The target is an Arm DNA-binding domain-containing protein from Bacteroidota.

Target sequence: MKTKTSLLFYLKKPKNYQKGPVPIYLRITVESKRAEFITGRECEPGRWNAVAGRVTGAKEAVKSVNVYLGNLEQQLLDNGRDNQKQVSERRS

Starting nanobody, numbered sequentially along its chain: EVQLVESGGGLVQTGGSLRLSCTASGSDISGYPGGWYRQVPGTQYELVAGIAINGVTEYEDSVKGRFTISRDNAKNTLYLQMNSLKPEDTGMYYCAGLSILGADESWGQGTQVTVSS

The two are predicted to dock like this:
Amino acid sequence: MKTKTSLLFYLKKPKNYQKGPVPIYLRITVESKRAEFITGRECEPGRWNAVAGRVTGAKEAVKSVNVYLGNLEQQLLDNGRDNQKQVSERRS
Amino acid sequence: EVQLVESGGGLVQTGGSLRLSCTASGSDISGYPGGWYRQVPGTQYELVAGIAINGVTEYEDSVKGRFTISRDNAKNTLYLQMNSLKPEDTGMYYCAGLSILGADESWGQGTQVTVSS
């Protein structure tokens, strides 16, 4: 049996969206179960690359968001490998 | 192995309050986003309230202003304060943290909330 983990960053527009930045969510699917998490970051829809799951642009603010999203993605990939030191920090 | 234990559910009357707790073991929740979810029979889990690493919170429109998510990093616990409860809030409530993903048993048994009219 193969366990599959799927990751998707996406914008969650409010129902009556008109304009402005939209929160970025992360959806994770493990087999048939799905969980969504908020990233605490936001993006104008016109700057969102849905295929890449990243913000477009070269400004420092854009790079900061994309680095953060990449770090979350990497943490999930590492956790999926069940590494005993990956999820806990016994010392600060 | 990460485990989550939900508690705090029960039977309350419309207008009542409950405080749900989700205590994690095997992982530190402070470095990851977390959330409370509910499942009405025959549906998928729906995010009710989420909290990001930086403390930003988001709520489903139907609970905004009534529910408050919070986290106590010292107790490794995520909370959901539920006020002004309505019958449509009835359901099984689950917590999840990003740190527990990749394991199909990462969801706990949940805690039942039943709101009577």
């Amino acid at each position: 049996m193969k366990t599959k983990t799927s990751l998707l960053f996406y914008l969650k527009k409010p129902k009556n969206y008109q304009k402005g930045p939209v929160p970025i969510y992360l959806r994770i699917t493990v087999e048939s179960k799905r969980a969504e998490f908020i990233t605490g970051r936001e993006c104008e829809p016109g700057r969102w690359n849905a295929v890449a799951g990243r913000v477009t642009g070269a400004k420092e603010a854009v790079k900061s968001v994309n680095v953060y999203l990449g770090n979350l993605e990497q943490q999930l990939l590492d956790n999926g490998r069940d590494n005993q030191k990956q999820v806990s920090e016994r010392r600060s | 192995e990460v485990q989550l234990v939900e508690s705090g559910g029960g039977l309350v009357q419309t207008g009542g309050s409950l405080r749900l707790s989700c205590t994690a073991s095997g992982s530190d929740i402070s470095g990851y986003p977390g959330g409370w979810y509910r499942q009405v029979p025959g549906t998928q889990y729906e995010l009710v309230a989420g909290i990001a690493i930086n403390g930003v919170t988001e709520y489903e429109d139907s609970v905004k202003g009534r529910f408050t998510i919070s986290r106590d990093n010292a107790k490794n616990t995520l909370y959901l304060q539920m006020n002004s409860l309505k019958p449509e809030d009835t359901g099984m409530y689950y917590c999840a943290g990003l740190s527990i993903l990749g394991a199909d048993e990462s969801w706990g048994q949940g805690t039942q909330v039943t709101v009577s009219s």

Every structure and outcome here is a computed prediction, not a laboratory measurement.

The binder's Pro33, in CDR1, rests against the target's Phe37 and Leu72, while Ala103 in CDR3 has no steady partner. If P33L and A103G were adopted, would they be worth keeping?

Yes, predicted binding improves, and both are carried forward. Leu33 keeps only the Phe37 contact, and the Gly103 backbone hydrogen-bonds to the target's Asn79. The binder shifts, bringing its Ile100 onto Leu72 and its Glu105 onto Phe37, while its Tyr32 and Leu101 lose packing. Glycine's flexibility may help CDR3 settle, but neither replacement can be credited alone.

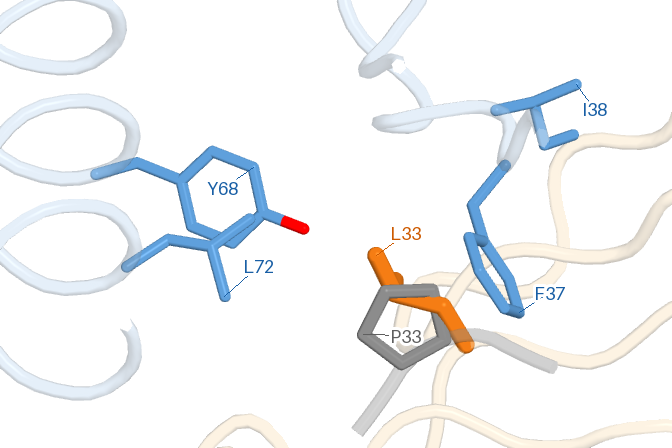
P33L is shown with the old side chain in gray, the new one in orange, and the target's Phe37, Ile38, Tyr68 and Leu72 in blue. Throughout, dashed lines are the polar contacts of just the one model drawn; a bond that most other predictions lack is treated as absent in the text.

In CDR3, Ala96 grazes the target's Phe37, and Leu98 sits against a hydrophobic patch formed by the target's Ile28, Phe37 and Leu76. Would A96K with L98M strengthen the binder's grip?

No, the modelled grip weakens, and the pair is dropped. Lys96 lies against Phe37, while Met98 reaches only Ile28 and Leu76. The pose moves, adding some contacts but pulling the binder's Ile100 off the target's Leu72, among other losses. A charge beside the patch or the loss of leucine's branched shape could be responsible.

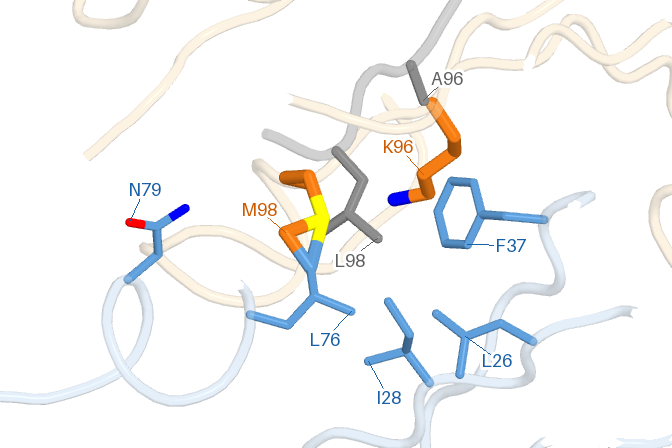
L98M and A96K appear with the target's Leu26, Ile28, Phe37, Leu76 and Asn79.

Asp28 in CDR1 makes no lasting contact with the target. Does the D28S variant outperform the best design so far?

It is predicted to perform on par, so Asp28 stays. Serine finds no partner either, which probably explains why removing the charge matters so little.

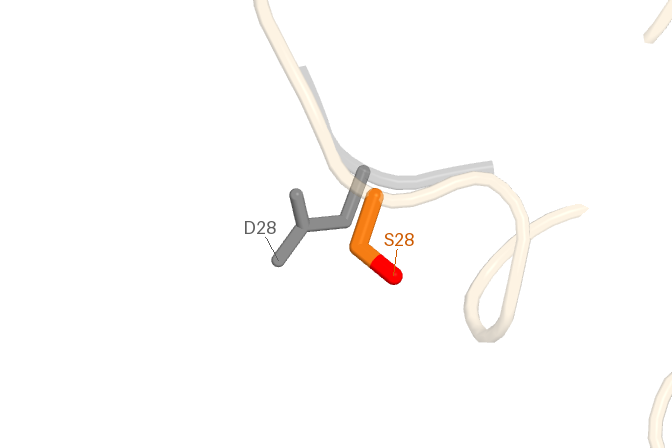
D28S is shown with no target residue near enough to draw.

In CDR2, Ala52 touches the target's Ile38, and Val56 lies over the target's Gly40. What would you expect A52P and V56P to do to binding, if anything?

They are predicted to weaken it and are not kept. Pro52 contacts Ile38 and Gly40, but Pro56 only brushes Ile38. The binder's Asn54 loses its hydrogen bond to the Gly40 backbone, and its Gly103 loses the one to the target's Asn79. Prolines restrict the backbone, so placing them on either side of Asn54 may distort the loop.

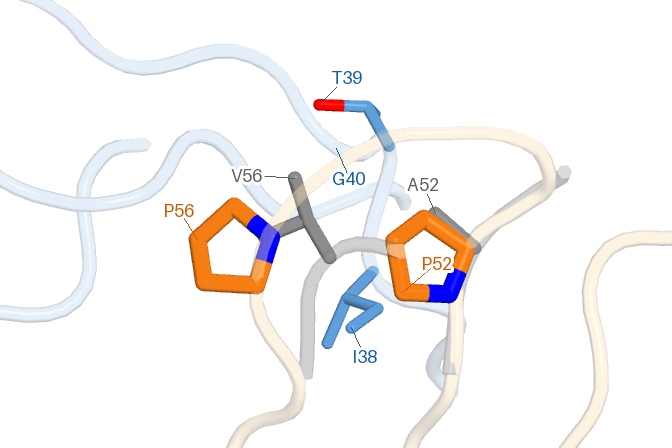
A52P and V56P are drawn beside the target's Ile38, Thr39 and Gly40.

Glu105 in CDR3 leans on the target's Phe37. Is binding diminished in the E105V variant?

No, computed binding is about the same, and Glu105 is retained. Valine touches the target's Ile28 as well as Phe37, and some packing appears elsewhere, but the binder's Gly103 loses its hydrogen bond to the target's Asn79. The gains and the loss may cancel.

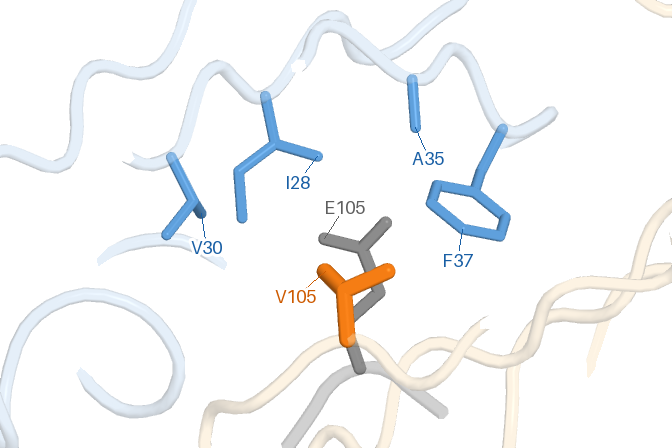
E105V is shown with the target's Ile28, Val30, Ala35 and Phe37.

This step returns to the binder's Ala52, whose methyl group meets the target's Ile38. Would A52Y be worth keeping?

No, predicted binding declines sharply, and the variant cannot be placed reliably on the target. Alanine apparently occupies a space too tight for an aromatic ring.

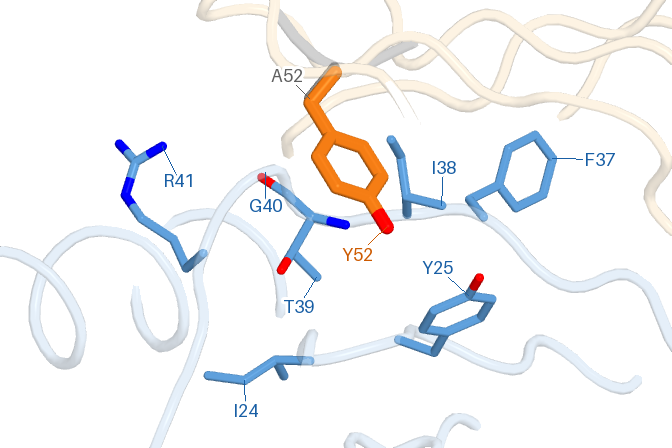
A52Y is laid onto the earlier pose, near target residues including Tyr25, Phe37, Ile38 and Gly40.

Gly50 in CDR2 just reaches the target's Ile38, and Leu101 in CDR3 skims the target's Gln75. Would G50R and L101R tighten the grip?

No, the expected grip is far weaker, and both are set aside. No dependable bound arrangement emerges. Arginine is long and charged, so crowding or a buried charge is plausible, though this step alone cannot say at which position.

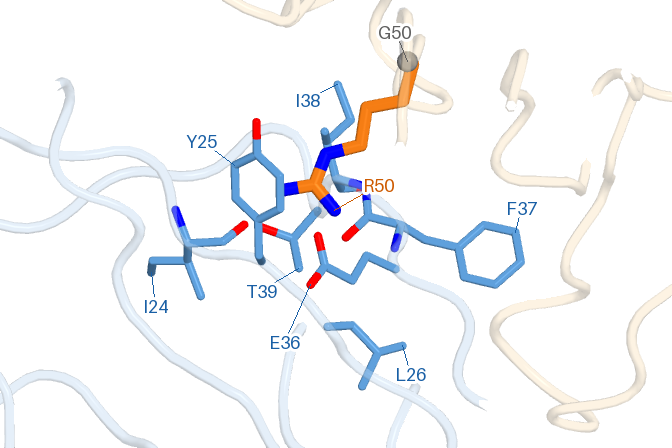
G50R is overlaid on the earlier pose, among target residues including Tyr25, Glu36, Phe37 and Ile38.

Now take L101R by itself, again replacing the binder leucine that skims the target's Gln75. Is it fair to say that this variant outperforms the best design so far?

No, its predicted performance is level, and Leu101 stays. Arginine touches Gln75 as lightly as leucine does, probably leaving its charge in water. That points to G50R as the likely cause of the previous decline, perhaps because there is little room beside Ile38.

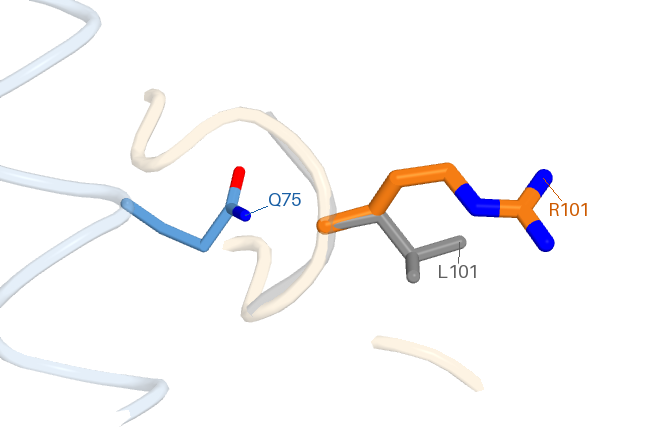
L101R appears next to the target's Gln75.

The binder's Val56 covers the target's Gly40, and its Gly103 makes a backbone hydrogen bond to the target's Asn79. What effect would you expect from V56Y with G103S?

The prediction is much weaker binding, so neither is adopted. There is no trustworthy pose from which to read new contacts. Tyrosine may be too bulky, or serine may disfavor a backbone shape open to glycine, and the two effects cannot be separated.

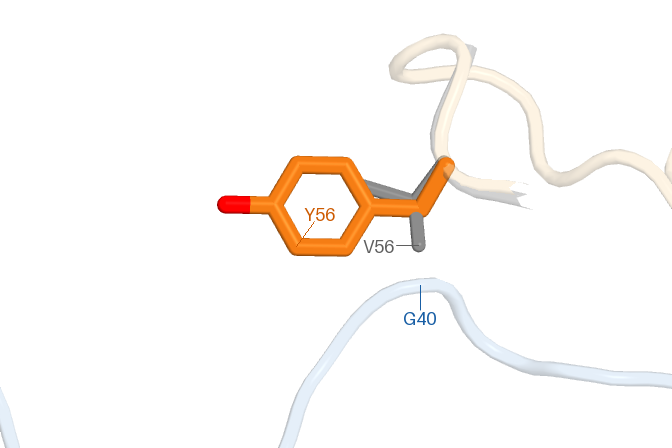
V56Y is drawn with the target's Gly40.

Gly97 in CDR3 makes only glancing contact with the target's Phe37. Is binding diminished in the G97W variant?

Yes, predicted binding is greatly diminished, and glycine stays. The variant has no convincing position on the target. A lightly contacting glycine need not mark an empty pocket, and tryptophan here probably collides with the target or disturbs its own loop.

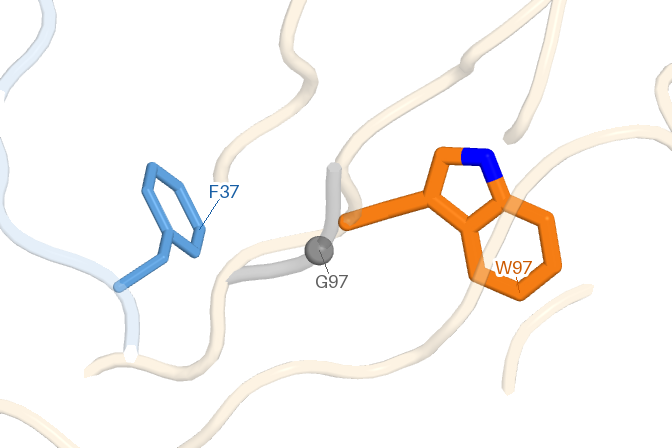
G97W is placed on the earlier pose beside the target's Phe37.

Glu58 in CDR2 lies along the target's Pro23 and Ile38. If E58F were adopted, would it earn its place?

No, computed binding falls steeply, and the bound structure becomes uncertain. Although both partners are nonpolar, glutamate can offer them its slim carbon chain while turning its charge toward water. A rigid ring may not fit the same way.

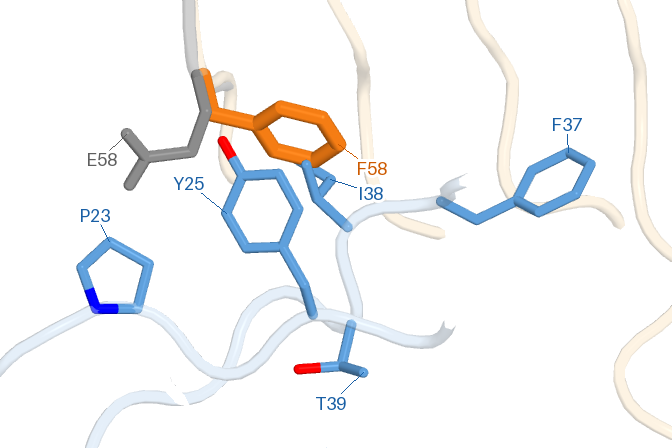
E58F is superimposed on the earlier pose with the target's Pro23, Tyr25, Phe37, Ile38 and Thr39.

Gly102 in CDR3 hydrogen-bonds through its backbone to the target's Asn79. Would G102T strengthen the binder's hold?

Yes, the modelled hold strengthens, and Thr102 joins the best design so far. The same backbone bond persists and nothing new appears, so the contacts do not explain the gain. One possibility is that the branched threonine steadies the loop.

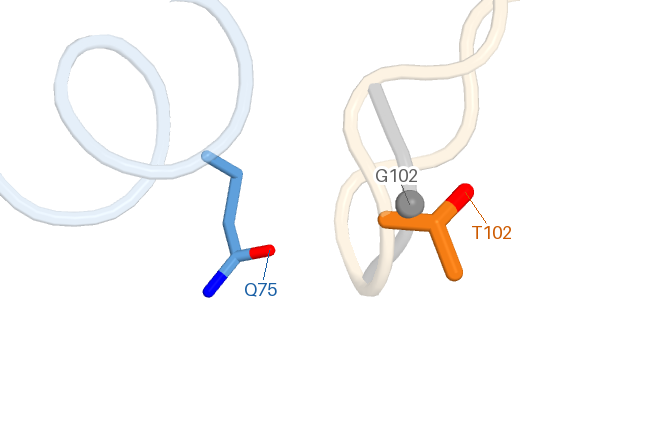
G102T is shown near the target's Gln75.

With Thr102 in place, the neighboring Gly103 lightly touches the target's Gln75, Leu76 and Asn79. Does G103T outperform this design?

No, it is predicted to underperform, and Gly103 remains. Threonine presses more fully against those helix residues, but the binder's Asp104 loses a hydrogen bond to Asn79. The added side chain may nudge the loop out of position, costing more than the packing returns.

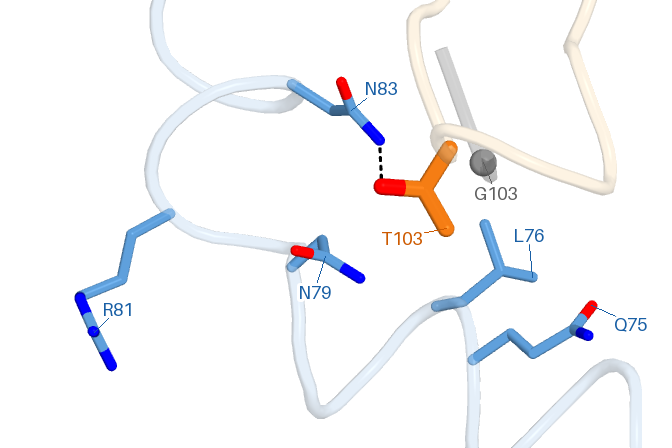
G103T appears with the target's Gln75, Leu76, Asn79, Arg81 and Asn83.

The binder's Leu33 and Glu105 both rest on the target's Phe37. What would you expect L33F and E105W to do to binding?

They are predicted to weaken it severely and are discarded. No reliable complex is obtained. Aromatic rings can stack favorably, but enlarging both side chains may overcrowd Phe37, and either replacement could be responsible.

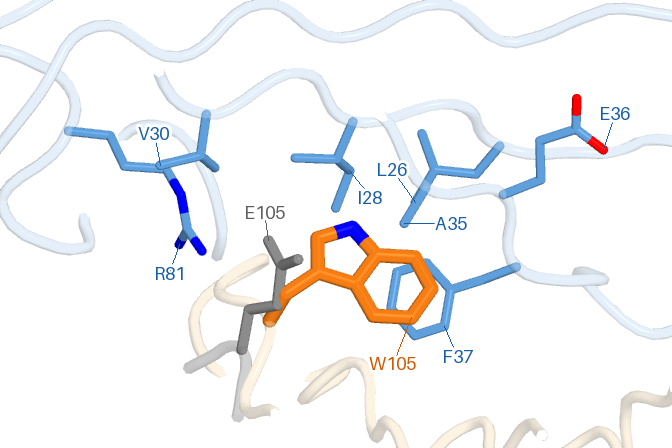
E105W is laid onto the earlier pose, with target residues including Ile28, Val30, Ala35 and Phe37.

Neither Asp28 in CDR1 nor Ile53 in CDR2 has a steady partner on the target. Is binding diminished when D28S and I53V are combined?

No, predicted binding is enhanced, and both are carried forward. Ser28 and Val53 also lack steady partners, so contacts offer no explanation. D28S was neutral in an earlier design, which hints at an indirect effect of Val53 on CDR2, but I53V is not tested alone.

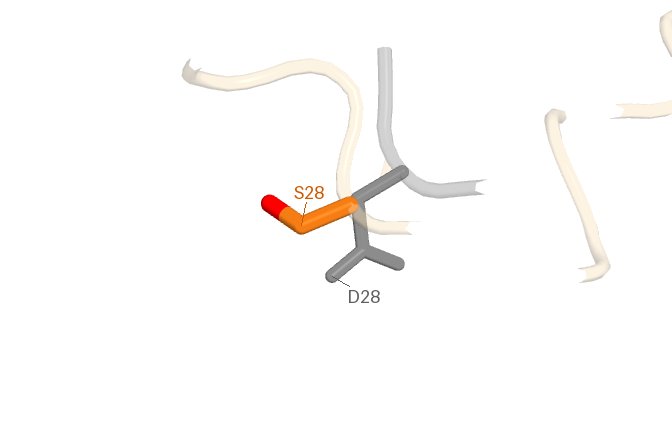
D28S is pictured without target residues, as none lies close enough.

In CDR3, Ser99 grazes the target's Leu72, while Gly103 brushes the target's Gln75, Leu76 and Asn79. Would S99M with G103Y be worth keeping?

No, computed binding declines a great deal. Met99 makes faint contact with Asn79, and Tyr103 settles against the target's Asn83. The binder's Thr102 loses its backbone bond to Asn79, and its Glu105 leaves the target's Phe37. The added bulk seems to displace CDR3.

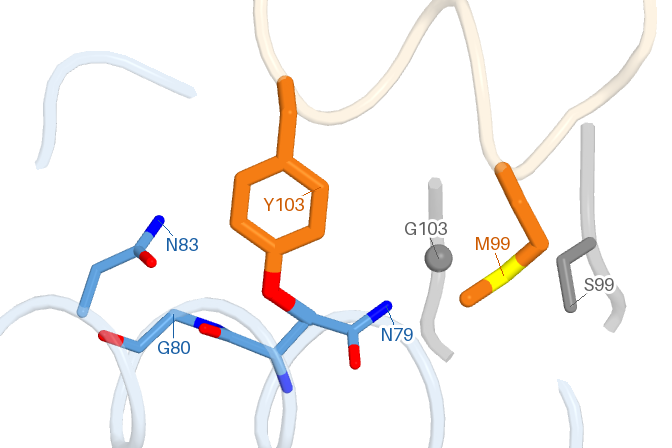
G103Y and S99M are shown with the old binder laid onto the new pose, beside the target's Asn79, Gly80 and Asn83.

The binder's Thr102 has its backbone hydrogen bond to the target's Asn79, and Gly103 beside it skims the same helix. Would T102N and G103R strengthen the grip?

No, the predicted grip is much weaker, and the pair is rejected. Arg103 lies against the target's Asn79 and Gly80, but Asn102 loses the hydrogen bond and scarcely reaches Asn79. This fits a preference for glycine at 103, although losing threonine may also contribute.

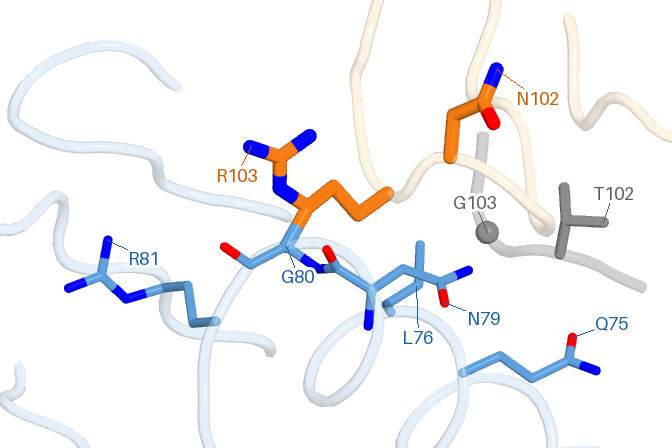
G103R and T102N are drawn with the target's Gln75, Leu76, Asn79, Gly80 and Arg81.

The best design overall carries D28S, P33L, I53V, G102T and A103G. It is predicted to bind far better than the starting nanobody, and its interface is modelled with confidence.

Final sequence: EVQLVESGGGLVQTGGSLRLSCTASGSSISGYLGGWYRQVPGTQYELVAGIAVNGVTEYEDSVKGRFTISRDNAKNTLYLQMNSLKPEDTGMYYCAGLSILTGDESWGQGTQVTVSS

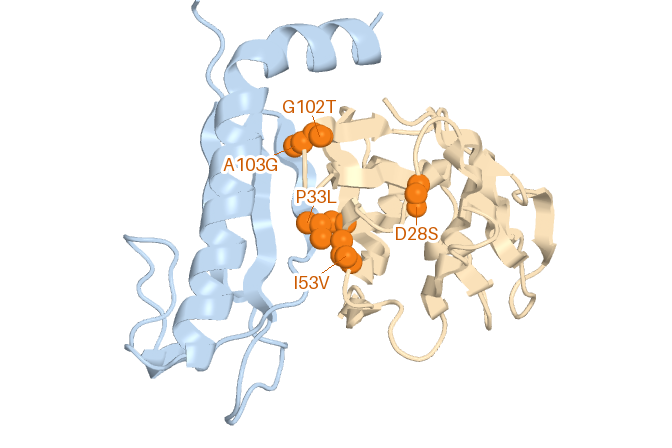
The whole final complex shows the target in pale blue and the binder in pale orange, with side chains that differ from the start as orange spheres.

The predictions favor a binder that covers the target's hydrophobic surface with medium-sized side chains. The binder's Leu98 meets the target's Ile28, Phe37 and Leu76, its Leu33 and Glu105 also touch Phe37, and its Ile100 covers the target's Leu72. Valine serves about as well at 105, so packing seems to matter more there than charge. Against the target's helix, the favored CDR3 has threonine at 102, with a backbone hydrogen bond to Asn79, followed by glycine at 103.

Around the target's Ile38 and Gly40, the predictions favor a compact CDR2, with small Gly50 and Ala52, Val56 over Gly40, Asn54 bonding to the Gly40 backbone, and Glu58 along the target's Pro23 and Ile38. The framework also takes part, though no step tests it. Its Tyr37 hydrogen-bonds to the backbone of the target's Glu36, its Leu47 touches the target's Tyr25 and Glu36, its Trp107 covers the target's Ala35, and its Glu60 forms a salt bridge with the target's Lys12.

What the predictions mainly disfavor is added bulk where the fit is already close. Aromatic replacements at binder positions 52, 58 and 97 are each very costly, arginine at 50 probably is too, and even threonine at 103 is a setback. Prolines in CDR2 and larger rings around the target's Phe37 also fare poorly, though they are tried only in pairs. Modest replacements that preserve the hydrogen bonds to the target's Gly40 and Asn79 have the best predicted prospects.